# An antibody Fv against a Rhodobacterales family 4 glycosyltransferase

The surface covered by this antibody Fv was a mostly helical patch on a glycosyltransferase family 4 protein from Rhodobacterales. It mixed exposed hydrophobic side chains with charged ones and ran out into several neighbouring loops. All structures and outcomes described here came from computation, and none was checked by experiment.

Target, possibly a single domain of the protein: ETALKLMSVGRLVEKTGFDRLIAAMALLPQDLDWHWTHIGGGGLSDLLQDMAEDAGIAQRITWRGACDQPEVIAAMRASDLFVLPSRVAADGDRDGLPNVLMEAASQLLPILSTPVSAIPEFIDSGTHGLLSKDDPKALAEAILSLAHNPKMAQDMAEAALLRLRRDFGMDPGIAQLVTRLDTMLQGS

Starting Fv: VH: EVQLVESGGGLVQPKGSLKLSCAASGFFFDIYSMNWVRQAPGKGLEWVARIEPESEDYATYYADSVKDRFTISRDDSQSMLYLQMNNLKTEDTAMYYCVREFLGREGNDLVTFFSYWGQGTLVTVSA VL: DIQMTQSTSSLSASLGDRVTISCRASQDISKYLNWYQQKPDGTVKVLIYYASNLKSGVPSRFSGSGSGTDYSLTISNLEQEDIATYFCQQTYSLPPTFGGGTKLEIK

The two are predicted to dock like this:
């Protein structure tokens, strides 16, 4: 009902696709109130910040640099949507299943990502989150869909948490995050 | 530090061919629509051609005056834009500009403009 | 094609003057109208997009207005660096077309 709070976590390099995300944010309707917080740095940081300035949206983005896991989790709890616009780099370089997707799922944070690398092994699009093409128009449409359908977004976040518990619960770090979230929900 | 540097212009006879190049740097080339715009000596600006990024299947569009004679293309791995010009006519004599298109939004409307222009390369078609 | 007409091809004014350049479209273009500046050395940059939005980095003495078929670019407090040719452009439909240009000279 207030500003849509997006966040992302990742290195600022070609394969993480944040250039596509900046272009997508520039396509969102002007009357949509949003703010985007990015955690992480990298070799493309200056170029991406220049791109945001050129697009006229720099004042709506917070670039936090590197943060430890407790800071990342706190940012996720303060956010409405997690975006990871991963792509395959020109040399075929790709990530495995990023821990940040599992961290977002553990915090009931709705996920928008792309169908690259191992991401579809965790996220069935339309069930556990949305998987969009990595082009700016597709990302913008997906963000708009989630912004306008918060119940759908929350239902998907709940399904992602359930899948995380069932299929990935053997990971001690993931189990700890899920246990902390359960404690918070019971105490609220 | 967006840079667009055109090359390949020169003097050519009617019905001849010429290929223009544009080297792009300082921005993420592969997500932008790219255009060629020309200006005949002492005249105004005329849009020539557009090529979309890969996300739009590299769709191409041409002004009627050059359709079937000119071909726009791009090489995203090298950040290069090209214009192949065939069957040249004297009215094709112009300074040719490489142009980056910006796509954004104002209210609910999608808006575009030519955000960066190169310095141009001169093509002279003369018998 | 949509024709764009700049009825004034050349304009002379003094430093500090307020200058208005007109542009008319052959049909309603719903504010899909941009303004470009071409300096004498040939360099071109966008000043105004969507009829009235000032591009980042462009001095605030430039402003745009208009709707429908009639648009204008206004330069207040004219400066020496404003010597240029000014072009309007519609982006309502393909092909994107330009006006004939208005050359601004300072006395």
């Amino acid at each position: 009902e207030t500003a849509l709070k997006l966040m992302s976590v990742g290195r600022l390099v070609e394969k993480t696709g944040f250039d596509r995300l900046i272009a997508a944010m520039a396509l969102l309707p002007q009357d949509l109130d949003w703010h985007w917080t990015h955690i992480g740095g990298g070799g493309l940081s200056d170029l991406l910040q220049d791109m945001a300035e050129d697009a006229g949206i720099a004042q709506r983005i917070t670039w936090r640099g590197a943060c430890d896991q407790p800071e990342v989790i706190a940012a996720m709890r303060a956010s409405d949507l997690f975006v990871l616009p991963s792509r395959v780099a020109a040399d075929g370089d790709r990530d495995g299943l990023p821990n940040v997707l599992m961290e977002a799922a553990s915090q009931l944070l709705p996920i928008l990502s792309t169908p690259v690398s191992a991401i579809p092994e965790f996220i069935d699009s339309g069930t556990h989150g949305l998987l969009s093409k990595d082009d700016p128009k597709a990302l913008a449409e997906a963000i708009l869909s989630l912004a306008h359908n918060p119940k759908m977004a929350q239902d998907m976040a709940e399904a992602a948490l359930l899948r995380l518990r069932r299929d990935f619960g053997m990971d001690p770090g993931i189990a700890q995050l899920v246990t902390r979230l359960d404690t918070m929900l019971q105490g609220s | 530090e967006v840079q667009l540097v055109e090359s390949g212009g020169g003097l050519v006879q009617p019905k001849g061919s010429l290929k223009l190049s544009c080297a792009a740097s300082g921005f993420f080339f592969d997500i932008y629509s790219m255009n060629w715009v020309r200006q005949a000596p002492g005249k105004g600006l005329e849009w020539v051609a557009r090529i979309e990024p890969e996300s739009e299947d590299y769709a191409t569009y041409y002004a009627d005056s050059v359709k079937d004679r000119f071909t726009i293309s791009r090489d995203d791995s090298q950040s290069m834009l090209y214009l192949q010009m065939n069957n040249l006519k004297t009215e094709d004599t112009a300074m040719y500009y490489c142009v980056r298109e910006f796509l954004g939004r104002e209210g609910n409307d999608l808006v575009t403009f030519f955000s960066y222009w190169g310095q141009g390369t001169l093509v002279t078609v003369s018998a | 094609d949509i024709q764009m007409t700049q009825s004034t091809s050349s304009l002379s004014a003094s430093l500090g003057d307020r200058v208005t350049i007109s542009c008319r479209a052959s049909q309603d273009i719903s504010k899909y109208l941009n303004w470009y500046q071409q300096k004498p050395d040939g360099t071109v940059k966008v000043l105004i997009y969507y009829a009235s939005n000032l591009k980042s980095g462009v001095p605030s003495r430039f402003s745009g207005s208009g709707s429908g078929t009639d648009y204008s670019l206004t330069i207040s407090n004219l400066e020496q660096e404003d010597i240029a040719t000014y072009f309007c452009q519609q982006t309502y439909s393909l092909p994107p077309t330009f006006g004939g240009g208005t050359k601004l000279e300072i006395k």

Residues were numbered sequentially along each chain, without an antibody numbering scheme. In the starting model, heavy CDR-H1 lay over target D19, R20 and the stretch from L44 to M51, while CDR-H2 reached target D135 and K137. CDR-H3 ran along target L27 to Q30 and also met target D54 and A55, where light CDR-L2 joined it. Each variant was made from the working design, meaning the best design up to that point, and compared with it.

## Around target R20 and A55

The heavy D30→G variant was predicted to bind less tightly than the working design. In CDR-H1, the aspartate had formed salt bridges with target R20 and R87, although it also lay near the like charge of target D19. Glycine made no lasting contact. The attraction to the arginines had probably outweighed the repulsion, and glycine may also have loosened the loop. Heavy D30 was retained.

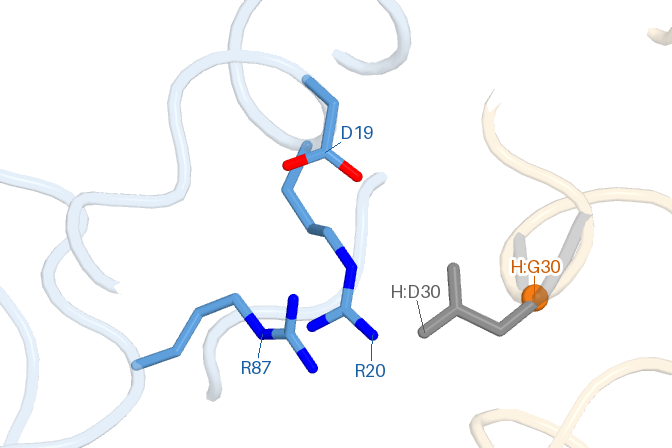
Heavy D30→G beside target D19, R20 and R87, with the old side chain in gray, the new one in orange and the target residues in blue. Only one of the repeated predictions is pictured each time, with dashes for its possible hydrogen bonds; the description keeps to bonds found in a majority of the models.

When heavy F102→L was introduced, modelled binding held steady. The CDR-H3 phenylalanine had rested against target A55, whereas the smaller leucine had no persistent partner. An alanine offers a ring little surface, so that contact may have been worth little. With no gain to show, the mutation was left out.

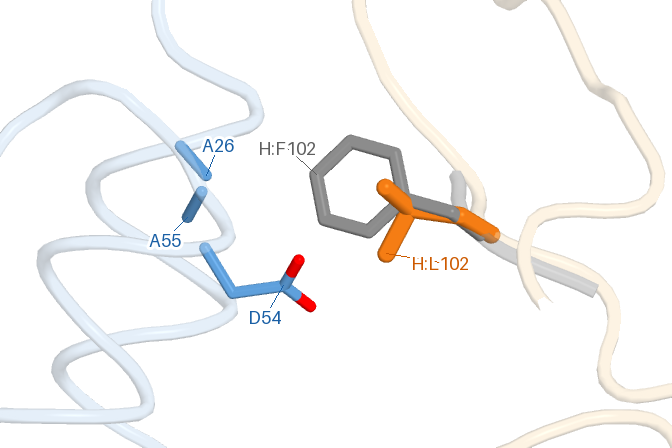
Heavy F102→L with target A26, D54 and A55.

## CDR-H1 and CDR-H2

The outcome of heavy Y32→V with heavy S55→G was a predicted loss of binding. Heavy Y32, in CDR-H1, had only grazed target M51, and heavy S55, in CDR-H2, had lain against target D135. The variant could not be placed reliably on the target, so its contacts were unknown. Both mutations removed side-chain bulk and might have changed the loops' shapes, but neither could be blamed individually. Both were dropped.

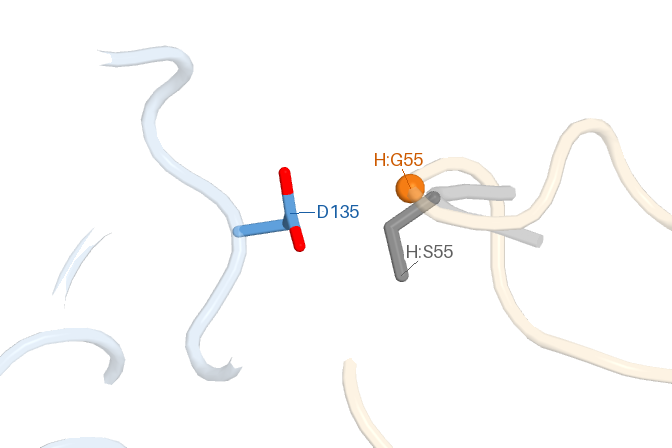
Heavy S55→G beside target D135.

Computed binding with heavy I31→L improved. The CDR-H1 isoleucine had leaned on target R20, and leucine kept that contact while extending to target D19. The two side chains are the same size, but leucine branches farther from the backbone, which plausibly let it lie better along the nonpolar stems of these charged residues. Heavy L31 entered the working design.

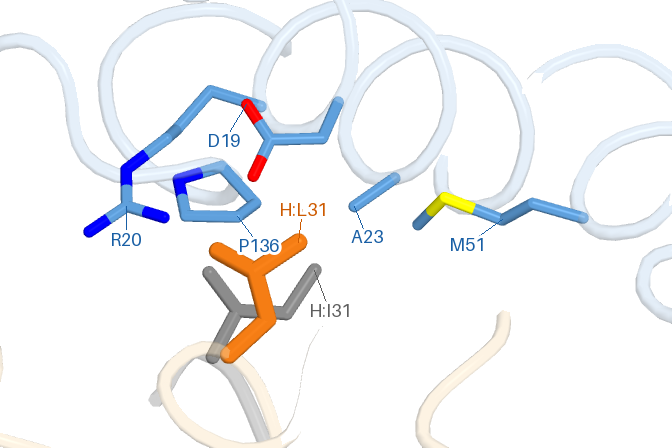
Heavy I31→L among target D19, R20, A23, M51 and P136.

## The flanks of the site

Following heavy S55→Y and heavy G104→T, the target was expected to be bound better than by the working design. In CDR-H2, serine had met only target D135, while tyrosine also covered target P136, and proline is a common partner for an aromatic ring. In CDR-H3, glycine had skimmed target A26 and L27, while threonine formed a hydrogen bond to the backbone of A26. Nearby, heavy R105 lost its packing against target L28. Either new contact could have contributed to the gain, and both mutations were carried forward.

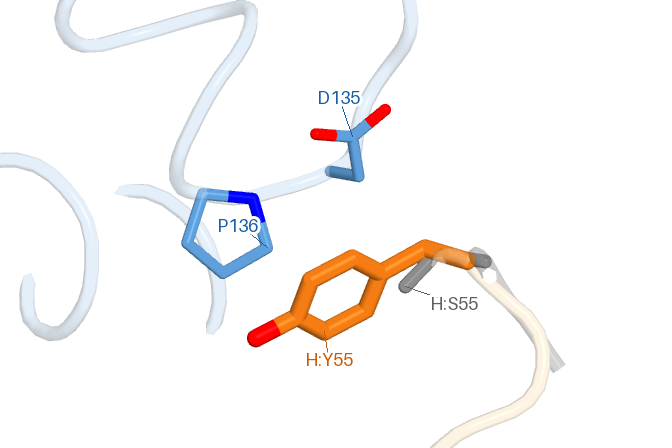
Heavy S55→Y with target D135 and P136.

Heavy G26→R with light K55→R was computed to stabilize binding. Heavy position 26, in CDR-H1, only brushed target L47 both before and after. In CDR-L2, the lysine had formed a salt bridge with target D54, and arginine kept it while adding a hydrogen bond to that residue's backbone. The broad guanidinium group can reach a carboxylate and a carbonyl together. That was the more visible explanation, although the pairing left the credit unassigned. Both mutations joined the working design.

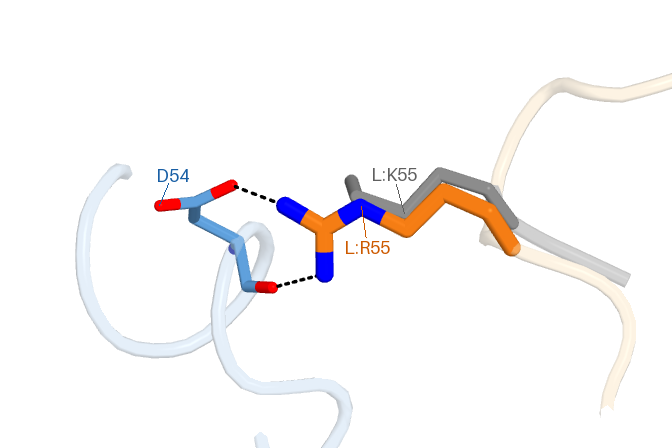
Light K55→R beside target D54.

## CDR-H3 and its surroundings

The heavy T104→I variant was predicted to hold the target less tightly than the working design. Threonine's hydrogen bond to the backbone of target A26 disappeared, and isoleucine made only glancing contact with target A26, L27 and A55. Heavy F102 gained packing against target D54, and the backbone of heavy R105 bonded to that of target A26, but these did not compensate. Since both side chains are β-branched, the comparison pointed to the hydroxyl as the useful feature, and threonine stayed.

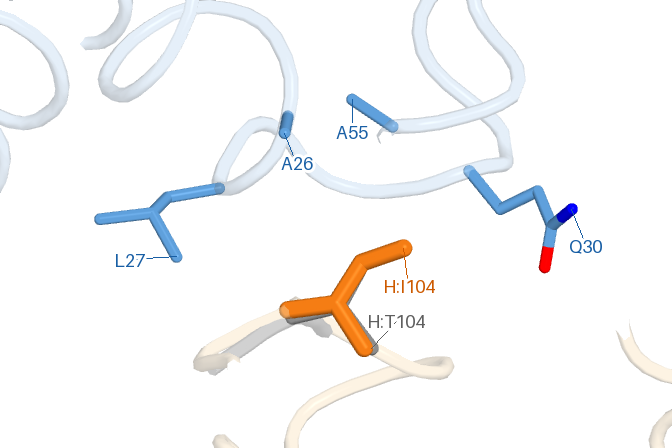
Heavy T104→I with target A26, L27, Q30 and A55.

When heavy E106→P and light L94→F were introduced, predicted binding stayed about level. Heavy E106 had been hydrogen-bonded to target Q30 at the start but by now hardly reached it, and proline did no more. Light position 94, in CDR-L3, had no regular contact with either side chain. The backbone of heavy R105 lost its hydrogen bond to target Q30, at no evident net cost. Both positions appeared peripheral, and neither mutation was adopted.

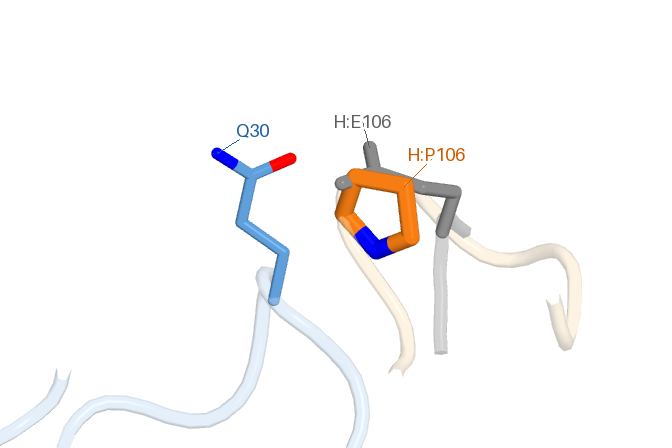
Heavy E106→P beside target Q30.

The computed outcome of heavy R100→S was a loss of binding. The CDR-H3 arginine had formed a salt bridge with target D54, which the short, neutral serine did not reach. Light R55 lost its own salt bridge to D54 as well. Heavy F102 shifted its packing from target A55 to D54, and heavy Y116 gained a hydrogen bond to D54. These neutral contacts seemed a poor substitute for charge pairing, and heavy R100 was kept.

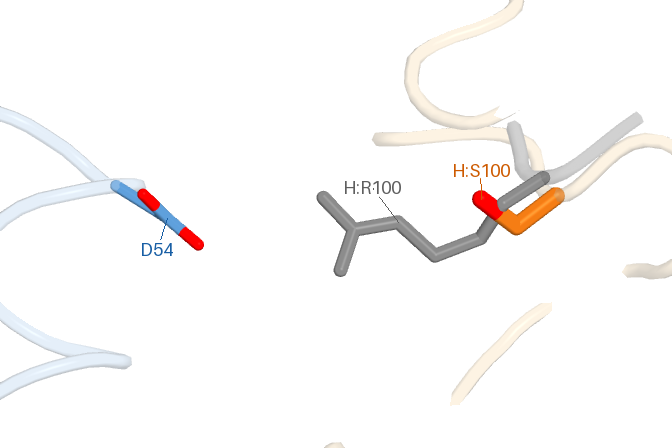
Heavy R100→S beside target D54.

## The target helix from D19 to L27

Modelled binding with heavy L31→F and heavy T104→D worsened sharply. In the working design, heavy L31 nestled against target D19, R20 and P136, and heavy T104 bonded to the backbone of target A26. No dependable arrangement of the complex emerged for the variant. Phenylalanine may have been too large for the leucine's space, and aspartate, normally unable to donate a hydrogen bond, would be a poor partner for a backbone carbonyl. These ideas could not be separated, and neither mutation was kept.

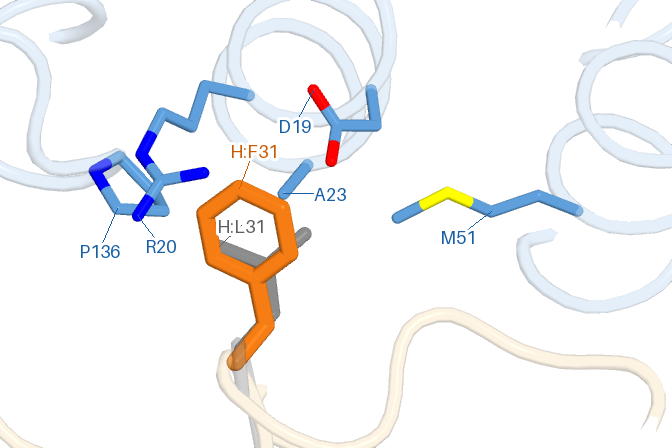
Heavy L31→F among target D19, R20, A23, M51 and P136.

## Charged residues in CDR-H3, CDR-L2 and CDR-H2

Following heavy R105→F and light R55→K, the target was expected to be bound far worse than by the working design. Heavy R105 had hydrogen-bonded to the backbone of target L27 and lain along L27 and P29. Phenylalanine packed against target L27 and L28 and preserved the main-chain bond to Q30, but its ring could not supply the bond to L27. The light-chain lysine retained the salt bridge with target D54 and lost the backbone hydrogen bond. Each mutation thus removed a link to the target's main chain, a plausible source of the decline. Both arginines stayed.

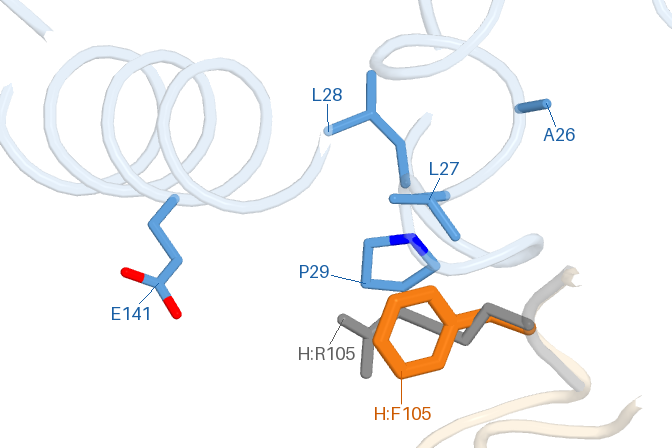
Heavy R105→F with target A26, L27, L28, P29 and E141.

Heavy E56→Q with light R55→K was predicted to be strongly destabilizing for binding. The CDR-H2 glutamate had formed a salt bridge with target K137, and glutamine, similar in shape but uncharged, found no stable contact. This time the light-chain lysine kept the backbone hydrogen bond to target D54 and lost the salt bridge, while heavy R105 regained packing against target L28. Lysine apparently could manage either of arginine's roles but not both together. The share due to heavy E56→Q remained unknown, and both mutations were discarded.

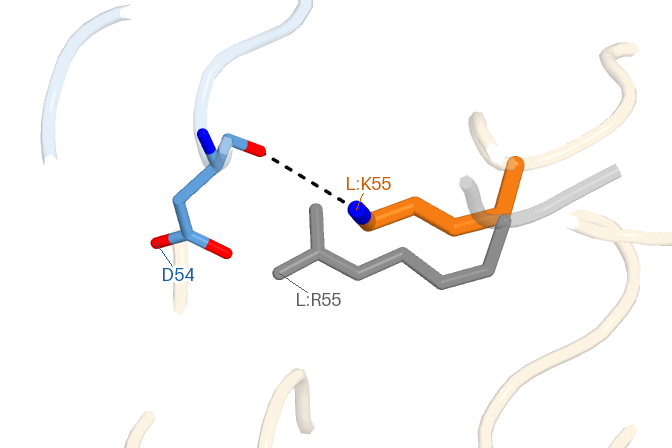
Light R55→K beside target D54.

## Aromatic and polar positions across the heavy loops

The variant with heavy F28→H and heavy Y55→R was computed to bind far less tightly than the working design. Heavy F28, in CDR-H1, had sat among target D19, L44, L47, L48 and M51, and heavy Y55 had covered target D135 and P136. The variant's position on the target was too uncertain for contacts to be read. Histidine is smaller and more polar than would suit a leucine-rich patch, and arginine might have brought a positive charge near target K137. Either could have done the damage, and both aromatic residues were retained.

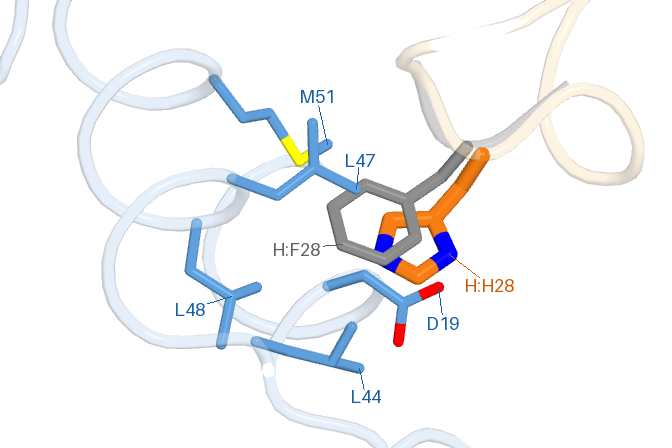
Heavy F28→H with target D19, L44, L47, L48 and M51, the variant laid onto the earlier design's pose.

When heavy D30→Y and heavy E106→Q were introduced, predicted binding held steady. Heavy D30 at this stage paired with target R20 and still lay near target D19. Tyrosine gave up the salt bridge and the repulsion, and instead packed against and hydrogen-bonded to both residues. Glutamine at heavy 106 turned a faint contact with target Q30 into a hydrogen bond. Taken with the earlier glycine, this suggested that heavy position 30 could do without a charge if its side chain still engaged the target, though the second mutation might have masked a cost. The working design was unchanged.

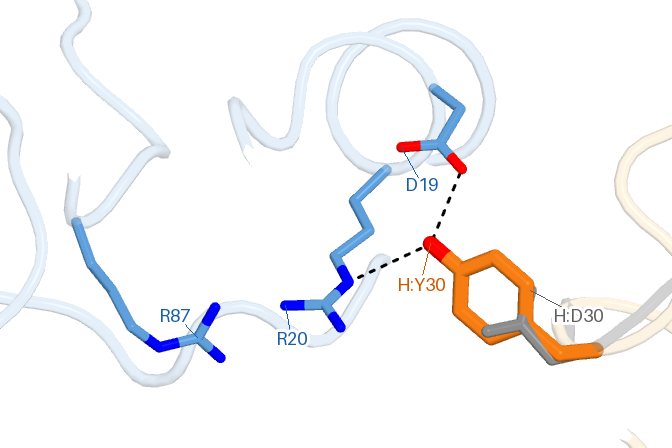
Heavy D30→Y with target D19, R20 and R87.

The outcome of heavy F113→Y was no real change in computed binding. Neither residue at this CDR-H3 position held a contact with the target, so the added hydroxyl had no target partner. Heavy Y116 gained a hydrogen bond to target D54 without evident benefit, and the mutation was not taken up.

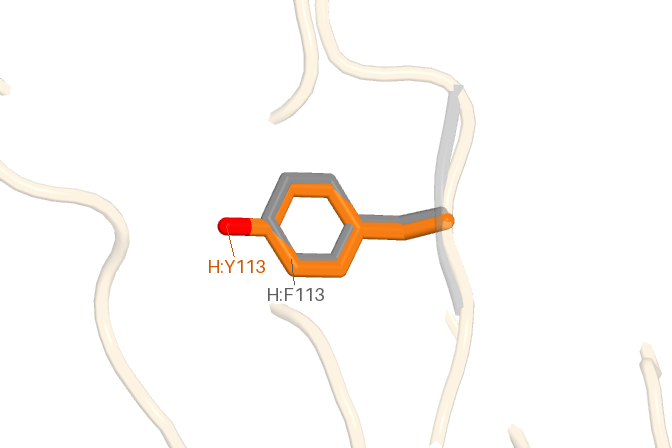
Heavy F113→Y, with no target residue close enough to be drawn.

Predicted binding with heavy R100→I and heavy R105→W fell steeply. Isoleucine lost the salt bridge to target D54 and made no other lasting contact. Tryptophan only skirted target A26, L27, L28 and Q30, without the arginine's hydrogen bonds or close packing. Heavy F102 again moved from target A55 to D54. The result agreed with the earlier serine at heavy 100 and suggested that a large ring was no replacement at heavy 105, although that position was never mutated alone. Both mutations were rejected.

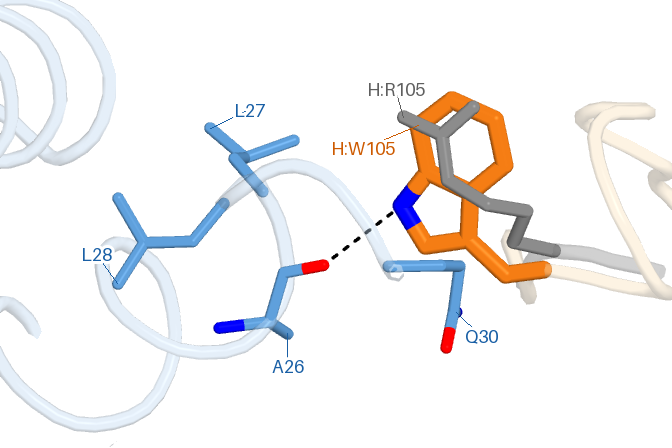
Heavy R105→W with target A26, L27, L28 and Q30, the old binder laid onto the new pose.

## The complex as a whole

The best design overall carried heavy G26→R, I31→L, S55→Y and G104→T, together with light K55→R. It was predicted to bind far better than the starting Fv, and its interface was modelled with confidence.

Final Fv: VH: EVQLVESGGGLVQPKGSLKLSCAASRFFFDLYSMNWVRQAPGKGLEWVARIEPEYEDYATYYADSVKDRFTISRDDSQSMLYLQMNNLKTEDTAMYYCVREFLTREGNDLVTFFSYWGQGTLVTVSA VL: DIQMTQSTSSLSASLGDRVTISCRASQDISKYLNWYQQKPDGTVKVLIYYASNLRSGVPSRFSGSGSGTDYSLTISNLEQEDIATYFCQQTYSLPPTFGGGTKLEIK

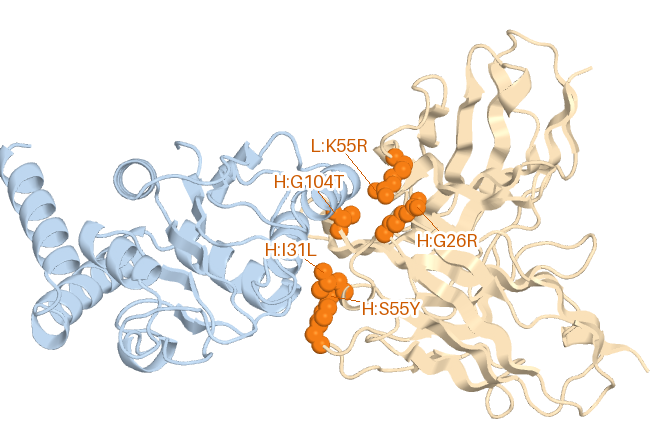
The whole final complex, with the target in pale blue, the binder in pale orange and the side chains that differ from the start as orange spheres.

## What this target wants from a binder

The predictions favored positive charge around target D54, supplied by heavy R100 and by light R55, which also reached the backbone. Along target A26 to Q30 they favored hydrogen bonds to the main chain, from a small hydroxyl side chain at heavy 104 and an arginine at heavy 105. Beside target D19 and R20 they favored leucine at heavy 31 and a side chain able to engage R20 at heavy 30, either aspartate or possibly tyrosine.

The models also favored phenylalanine at heavy 28 in the target's leucine and methionine patch, tyrosine at heavy 55 over target P136, and glutamate at heavy 56 opposite target K137. Support for these, as for heavy R105 and light R55, came only from paired mutations. Heavy 102, 106 and 113 and light 94 tolerated the substitutions tried, and the contacts showed no clear role for heavy R26.

The changes to avoid, by these predictions, were stripping the side chain from heavy 30, removing the charge at heavy 100, and trading hydrogen bonds to the target's backbone for hydrophobic bulk.